# An antibody Fv against ribosomal protein uS10

The target is uS10, a protein of the small ribosomal subunit.

Target sequence: MAGQKIRIRLKSYDHEVIDQSAKKIVETVTNAGATVVGPVPLPTEKNVFCVIRSPHKYKDSREHFEMRTHKRLIDIVDPTPKAVDSLMHIDLPADVNIEIKL

The Fv sits against a helix, the loop after it and the C-terminal strand. Its heavy (HC) and light (LC) chains are each numbered sequentially, and residues without a chain label belong to the target.

Starting Fv: VH: QVQLQQPGAELVKPGASVRLSCKASGYTFTSYVMYWVRQRPGQGLQSIGGIIPSIGIANFNERFKTKATLTVDKSSSIAYLQLNSLTSEDSAVYYCTRKKRGGGALALDYWGQGTLVTVSA VL: DIQMTQTTSSLSASLGDRVTISCRASQDISNKLNWYQQKPDGTVKLLIYYASKLHSGVSSRFSGSGSGTDYSLTIKNLEQEDIATYFCQQAFDPPITFGGGTKLEIK

This is the structural model for those sequences.
Amino acid sequence: MAGQKIRIRLKSYDHEVIDQSAKKIVETVTNAGATVVGPVPLPTEKNVFCVIRSPHKYKDSREHFEMRTHKRLIDIVDPTPKAVDSLMHIDLPADVNIEIKL
Amino acid sequence: QVQLQQPGAELVKPGASVRLSCKASGYTFTSYVMYWVRQRPGQGLQSIGGIIPSIGIANFNERFKTKATLTVDKSSSIAYLQLNSLTSEDSAVYYCTRKKRGGGALALDYWGQGTLVTVSA
Amino acid sequence: DIQMTQTTSSLSASLGDRVTISCRASQDISNKLNWYQQKPDGTVKLLIYYASKLHSGVSSRFSGSGSGTDYSLTIKNLEQEDIATYFCQQAFDPPITFGGGTKLEIK
């Protein structure tokens, strides 16, 4: 495992939950003796939805609804077996999407 | 619906190895840690270890560090437990189970039906 | 490793009864305790997580309580389908460990 990097990408609609999750990951992995780079915020993804509110023919009224996806990136450099154990046991809420890659 | 599918039984000879499979369906396989748990006859449950499927890295209960190997096939969503140098003490039911996400405790929210491994003397 | 003790290994009760199953940890586990049901056919299901939280799809006849080192699972209005062995499991410190089980039988 020496010389490897583990990349963790987090996504959530809730910026407070994603920041708490990122902090928990960084603290847990650092306490296990691995070097951490991040958390780095990535650009927020916006999805805009347009819904016609008025069915009346006299006036075209539209509303725009927006959903924001917050993103965070964390790199673990030279992960130790202890750091991997910590990742297995860490509890992250289900509304945080987590993607872990080598 | 989440399912973990395991074969029902394996009959093996002492000294041999066996590889047990666990096919996952109904969820994103690579987003959840997979655990393996053993139950010997008349005894309780014993954790073997877990694997992070997306990166193929496993940890083990110290008791199983030389006995067991965990692997995955990500494309087929199958987790594998390999047991080496089998003895009659290894005769047990072996479960695969998924780590729950959220809730504040490491819980195992879905379980396979278990594979009965019998090591005949 | 944290030892989990279920002092009662076997318990008999009647349909409709209220039953309490106990579990004790060798140290404070801060409510990081889960309960499982193992049916006679070997099928295992999560019932309760984090001491008292009901897992999705589990009957509200099941409830969990306790803190520190002492925890309990309560089954009210006992039904035939509740014939099973019940296990507690700590999630405070690796490796996760299980109690020895309490087998519930219906008279």

Initially, HC Val33 and HC Ile52 lie against Met88, HC Tyr35 hydrogen-bonds to His89, and CDR-H3 runs along the loop around Asp91. Every structure and binding outcome here is a prediction, with no affinity measurement behind it. Each variant is built on and compared with the best design so far, the incumbent.

## 1. HC Ser54Gly + HC Gly103Tyr

This pair is predicted to impair binding. Glycine removes the CDR-H2 hydroxyl that bonds to the Ile100 backbone, while tyrosine adds bulk where CDR-H3 grazes Asp91. Either could be costly, but the variant cannot be placed reliably on the target.

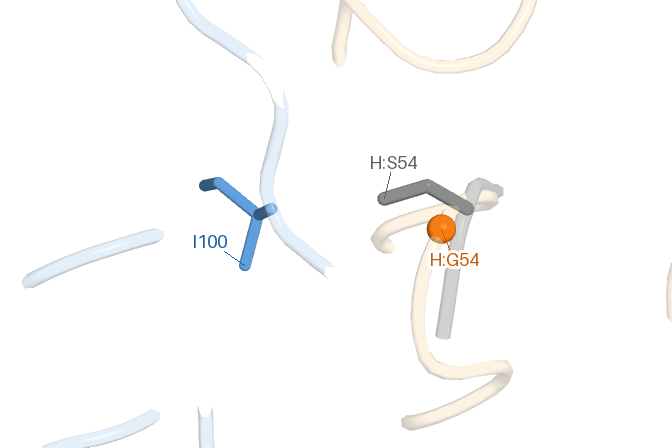
HC Ser54Gly beside Ile100, with the old side chain gray, the new one orange and target residues blue. Here and below, any dashes link polar atoms that lie close in one sampled model; the text counts only contacts that most of the models share.

## 2. HC Leu106Val

Predicted binding is essentially unchanged, and the incumbent stays. Both side chains rest against His89, so this CDR-H3 contact apparently does not need leucine's extra reach.

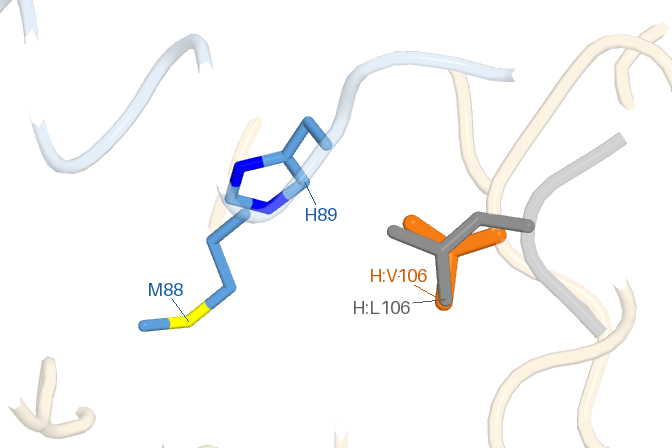
HC Leu106Val with Met88 and His89.

## 3. HC Arg101Ser + HC Gly103Asp

Together, these mutations are predicted to diminish binding. Serine gives up arginine's hydrogen bond to the Val96 backbone, and aspartate brings negative charge near Asp91. With the new pose uncertain, both explanations remain conjecture.

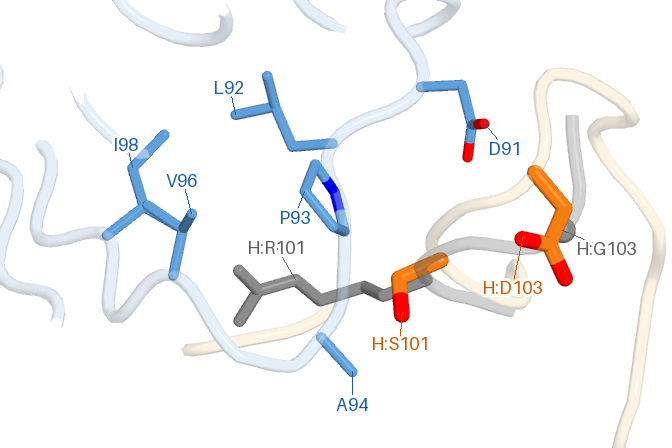
HC Arg101Ser + HC Gly103Asp laid onto the incumbent's pose, near Asp91, Leu92 and Val96.

## 4. HC Gly103Leu + HC Ala105Val

The variant is predicted to impair binding and has no dependable pose. Both original residues only brush Asp91, and larger ones may crowd the loop or restrict its turn. Every replacement of HC Gly103 has fared worse, though always alongside another mutation.

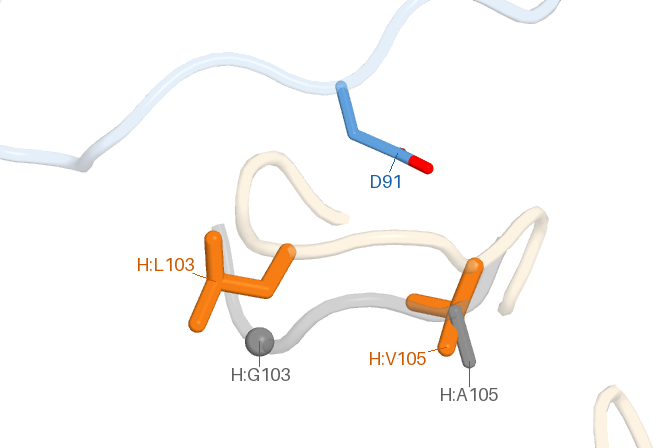
HC Gly103Leu + HC Ala105Val beside Asp91.

## 5. HC Ala105Arg

This mutation leaves predicted binding about level and is not kept. Arginine could in principle pair with Asp91, but merely skims it and His89. A new contact between HC Ile55 and Ile6 brings no evident benefit.

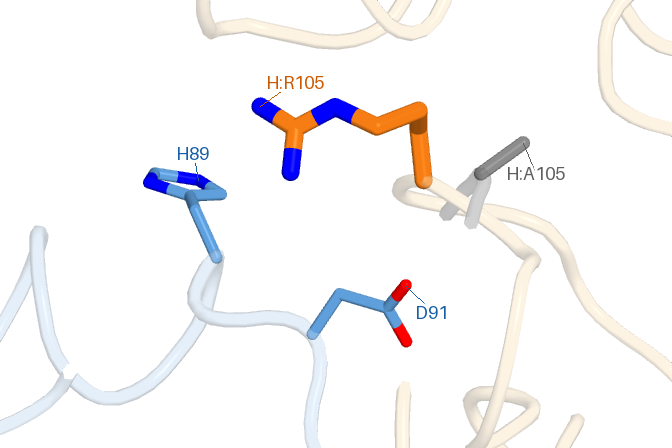
HC Ala105Arg with His89 and Asp91.

## 6. HC Gly102Ser

Serine is predicted to improve binding, giving a new incumbent. The glycine backbone hydrogen-bonds to Asp91 and the Leu92 backbone, whereas serine makes only glancing contact with those residues and Ala94. The contacts do not explain the gain.

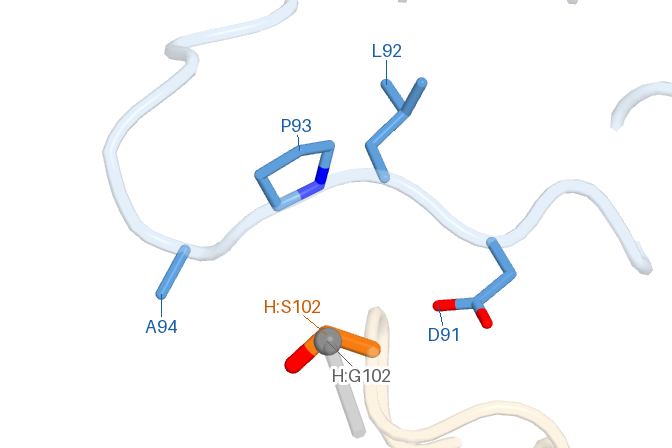
HC Gly102Ser beside Asp91, Leu92, Pro93 and Ala94.

## 7. HC Arg101Leu

This substitution is predicted to boost binding greatly and is carried forward. The arginine residue hydrogen-bonds to the backbones of Leu92 and Val96; leucine instead nestles against Ile98 and Ile100. Covering these nonpolar strand residues probably outweighs the lost bonds.

The surroundings adjust too. HC Tyr35 leans against His89, HC Lys99 bonds to the Met88 backbone and HC Ser102 meets Leu92, while HC Gly104 loses its bond to Asp91.

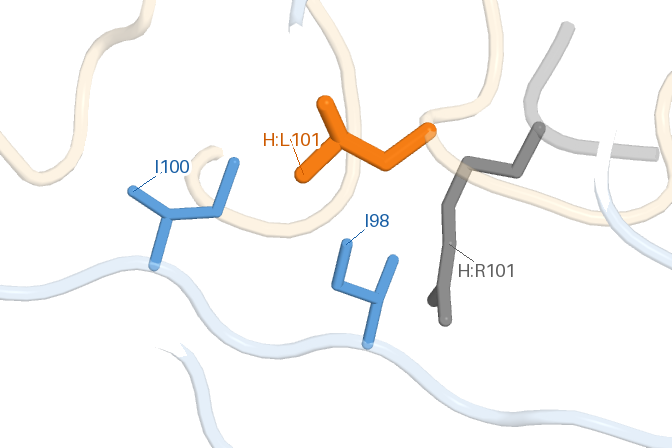
HC Arg101Leu against Ile98 and Ile100, with the old binder laid onto the new pose.

## 8. HC Ser102Asp

Here the mutation is predicted to diminish binding sharply. Serine contacts Leu92 and Ile98 and bonds to the Val96 backbone. Aspartate trades these for contact and a hydrogen bond with Asn97, and HC Tyr35 loses its packing against His89. In this background, the exchange apparently does not repay the cost of accommodating a charge.

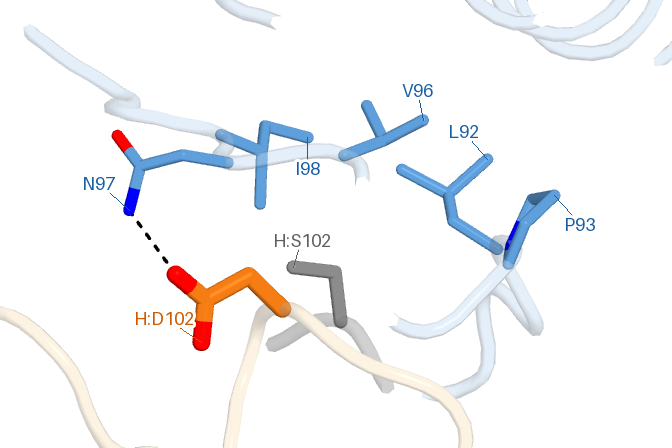
HC Ser102Asp with Leu92, Val96, Asn97 and Ile98.

## 9. HC Ile52Met + HC Leu101Asn

The combination is predicted to impair binding severely, and its pose is unreliable. Methionine replaces a branched CDR-H2 contact for Met88 with a more flexible one, while asparagine puts a polar amide where leucine covers Ile98 and Ile100. Variant 7 makes the latter a plausible cause, but the effects are not separated.

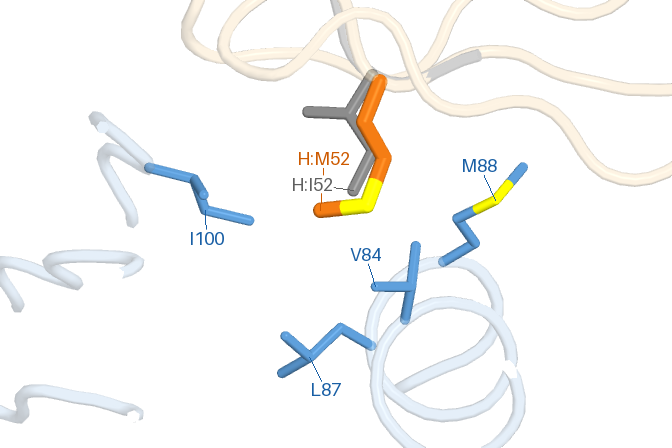
HC Ile52Met with Val84, Leu87, Met88 and Ile100.

## 10. HC Ser102Glu

Glutamate is predicted to diminish binding strongly, with no trustworthy placement of the Fv. As with aspartate in this background, a larger, charged group may fit poorly in serine's niche between Leu92, Val96 and Ile98.

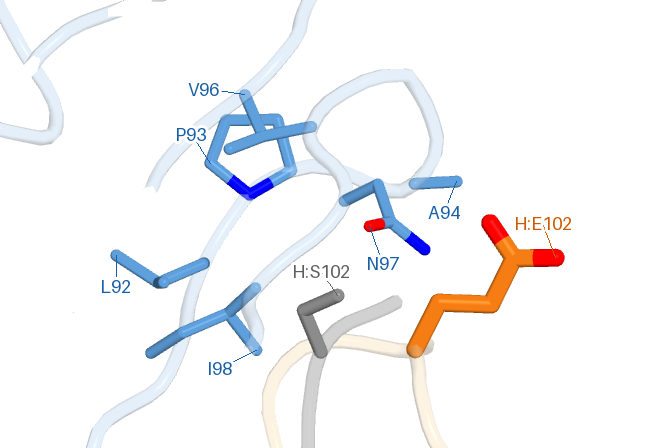
HC Ser102Glu laid onto the incumbent's pose, near Leu92, Val96, Asn97 and Ile98.

## 11. HC Tyr35Phe + HC Leu106Val

These changes are predicted to improve binding, and both enter the incumbent. Phenylalanine in CDR-H1 keeps the ring against His89 without the hydrogen bond, and valine preserves the contact that leucine now makes with Asp91. HC Lys99 settles against Met88 and His89 and bonds to the Ile90 backbone, while HC Ser102 loses its packing with Leu92.

Removing the hydroxyl may let this region fit more closely. Valine alone was neutral, but in an earlier background, so the credit remains shared.

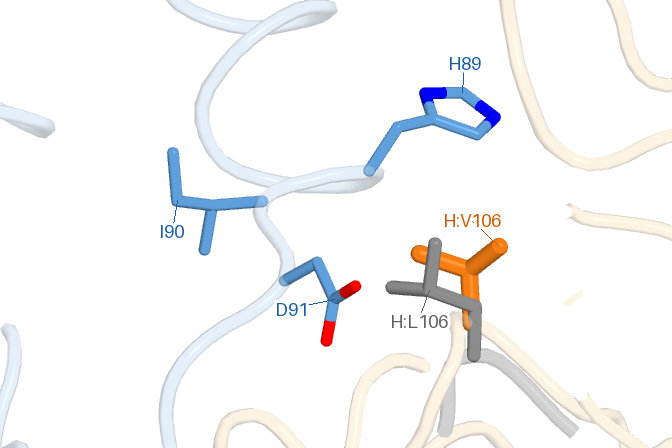
HC Leu106Val with His89, Ile90 and Asp91.

## 12. HC Ser102Asp + LC Ile96Phe

The two mutations are predicted to boost binding and are retained. Aspartate replaces serine's bond to the Val96 backbone with bonds to Asn97 and the Ile98 backbone. In CDR-L3, phenylalanine rests against His89, which isoleucine scarcely reaches. HC Phe35 also gains Met88, and HC Gly103 forms a main-chain bond with Val96.

The same aspartate fared badly in variant 8. Better enclosure of His89 may offset its cost, or the altered background may let it bond more fully to the strand; neither mutation can be credited alone.

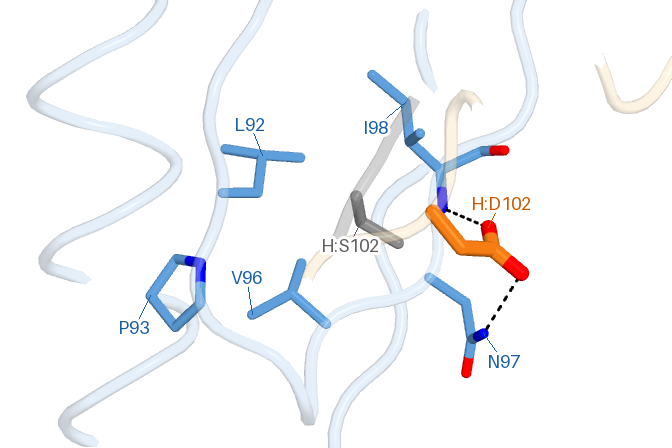
HC Ser102Asp with Leu92, Val96, Asn97 and Ile98.

## 13. LC Pro94Thr

Threonine makes little difference to predicted binding, so proline stays. It keeps the CDR-L3 contacts with Asp85 and His89 and adds a hydrogen bond to Asp85, but HC Asn59 loses contact with Met88. These changes may cancel.

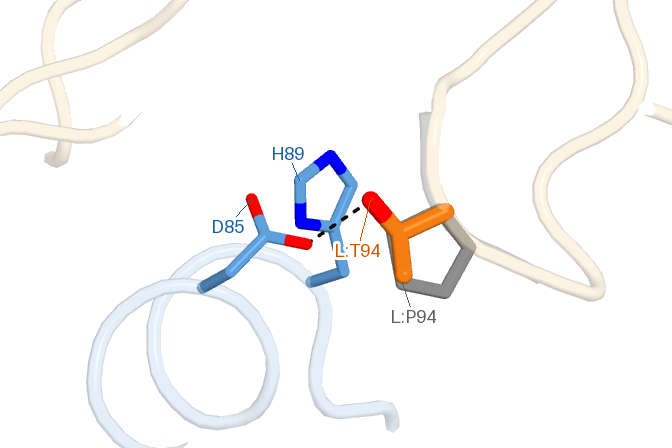
LC Pro94Thr beside Asp85 and His89.

## 14. HC Phe35Thr

This replacement is predicted to impair binding greatly and leaves the pose in doubt. Phenylalanine spans Met88 and His89, and threonine is probably too short to fill that space. Both aromatic residues tried here support a well-defined interface.

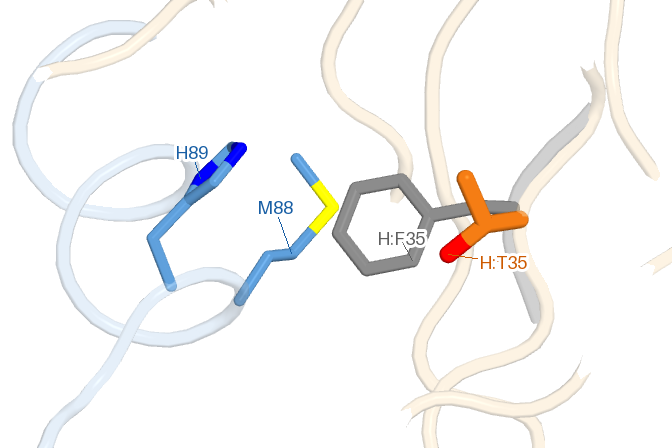
HC Phe35Thr laid onto the incumbent's pose, with Met88 and His89.

## 15. HC Asn59Asp + LC Pro94Gly

The pair is predicted to diminish binding steeply. Asparagine in CDR-H2 bonds to Asp85 and the Pro81 backbone; aspartate lacks its donor group and could repel Asp85. Glycine removes proline's rigidity and its surface against Asp85 and His89. No credible pose emerges to distinguish these explanations.

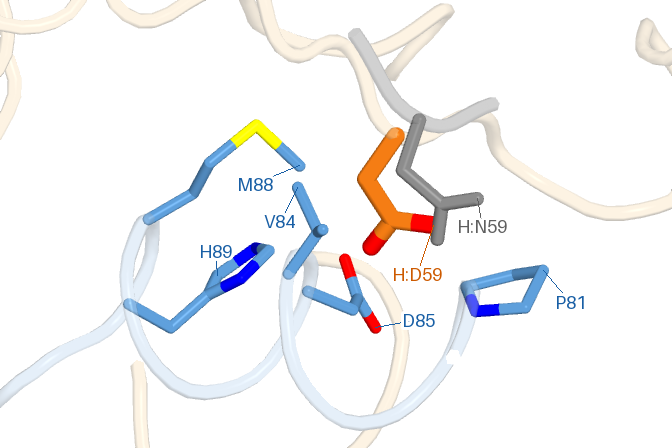
HC Asn59Asp laid onto the incumbent's pose, near Pro81, Asp85 and Met88.

## What uS10 wants from a binder

The best design is variant 12, predicted to bind far better than the start, with a confidently modelled interface. It carries HC Tyr35Phe + HC Arg101Leu + HC Gly102Asp + HC Leu106Val + LC Ile96Phe.

Final Fv: VH: QVQLQQPGAELVKPGASVRLSCKASGYTFTSYVMFWVRQRPGQGLQSIGGIIPSIGIANFNERFKTKATLTVDKSSSIAYLQLNSLTSEDSAVYYCTRKKLDGGAVALDYWGQGTLVTVSA VL: DIQMTQTTSSLSASLGDRVTISCRASQDISNKLNWYQQKPDGTVKLLIYYASKLHSGVSSRFSGSGSGTDYSLTIKNLEQEDIATYFCQQAFDPPFTFGGGTKLEIK

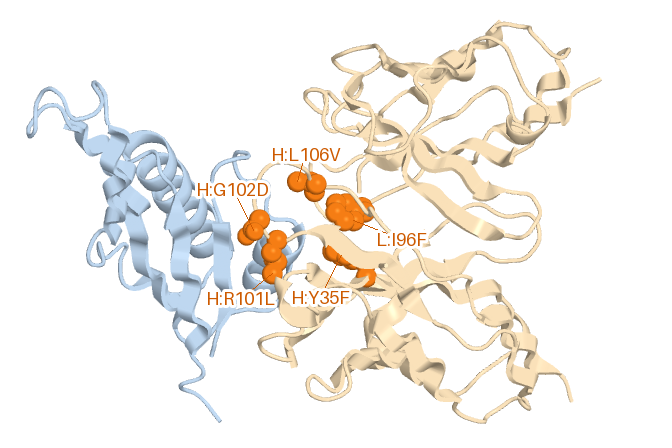
The final complex, with the target pale blue, the binder pale orange and side chains that differ from the start as orange spheres.

The predictions favor nonpolar cover for two patches. Around Met88 and His89, that means an aromatic ring at HC 35, supported by HC Val33, HC Ile52, HC Lys99 and LC Phe96. On the strand, it means leucine at HC 101 against Ile100, with HC Ile55 alongside.

Polar contacts border these patches: HC Ser54 to the Ile100 backbone, HC Asn59 to Asp85, LC Lys32 to Asp91, and the main chain of HC Gly103 and HC Gly104 to Val96 and Leu92. HC 102 depends on context, with aspartate favored only alongside the later changes around His89. HC 105, HC 106 and LC 94 tolerate some variation.

The predictions argue against shrinking HC 35, returning a polar side chain to HC 101 or introducing an acid at HC 102 without those supporting changes. Replacing HC Gly103 or placing negative charge near Asp85 also looks unfavorable, although that evidence comes only from paired mutations.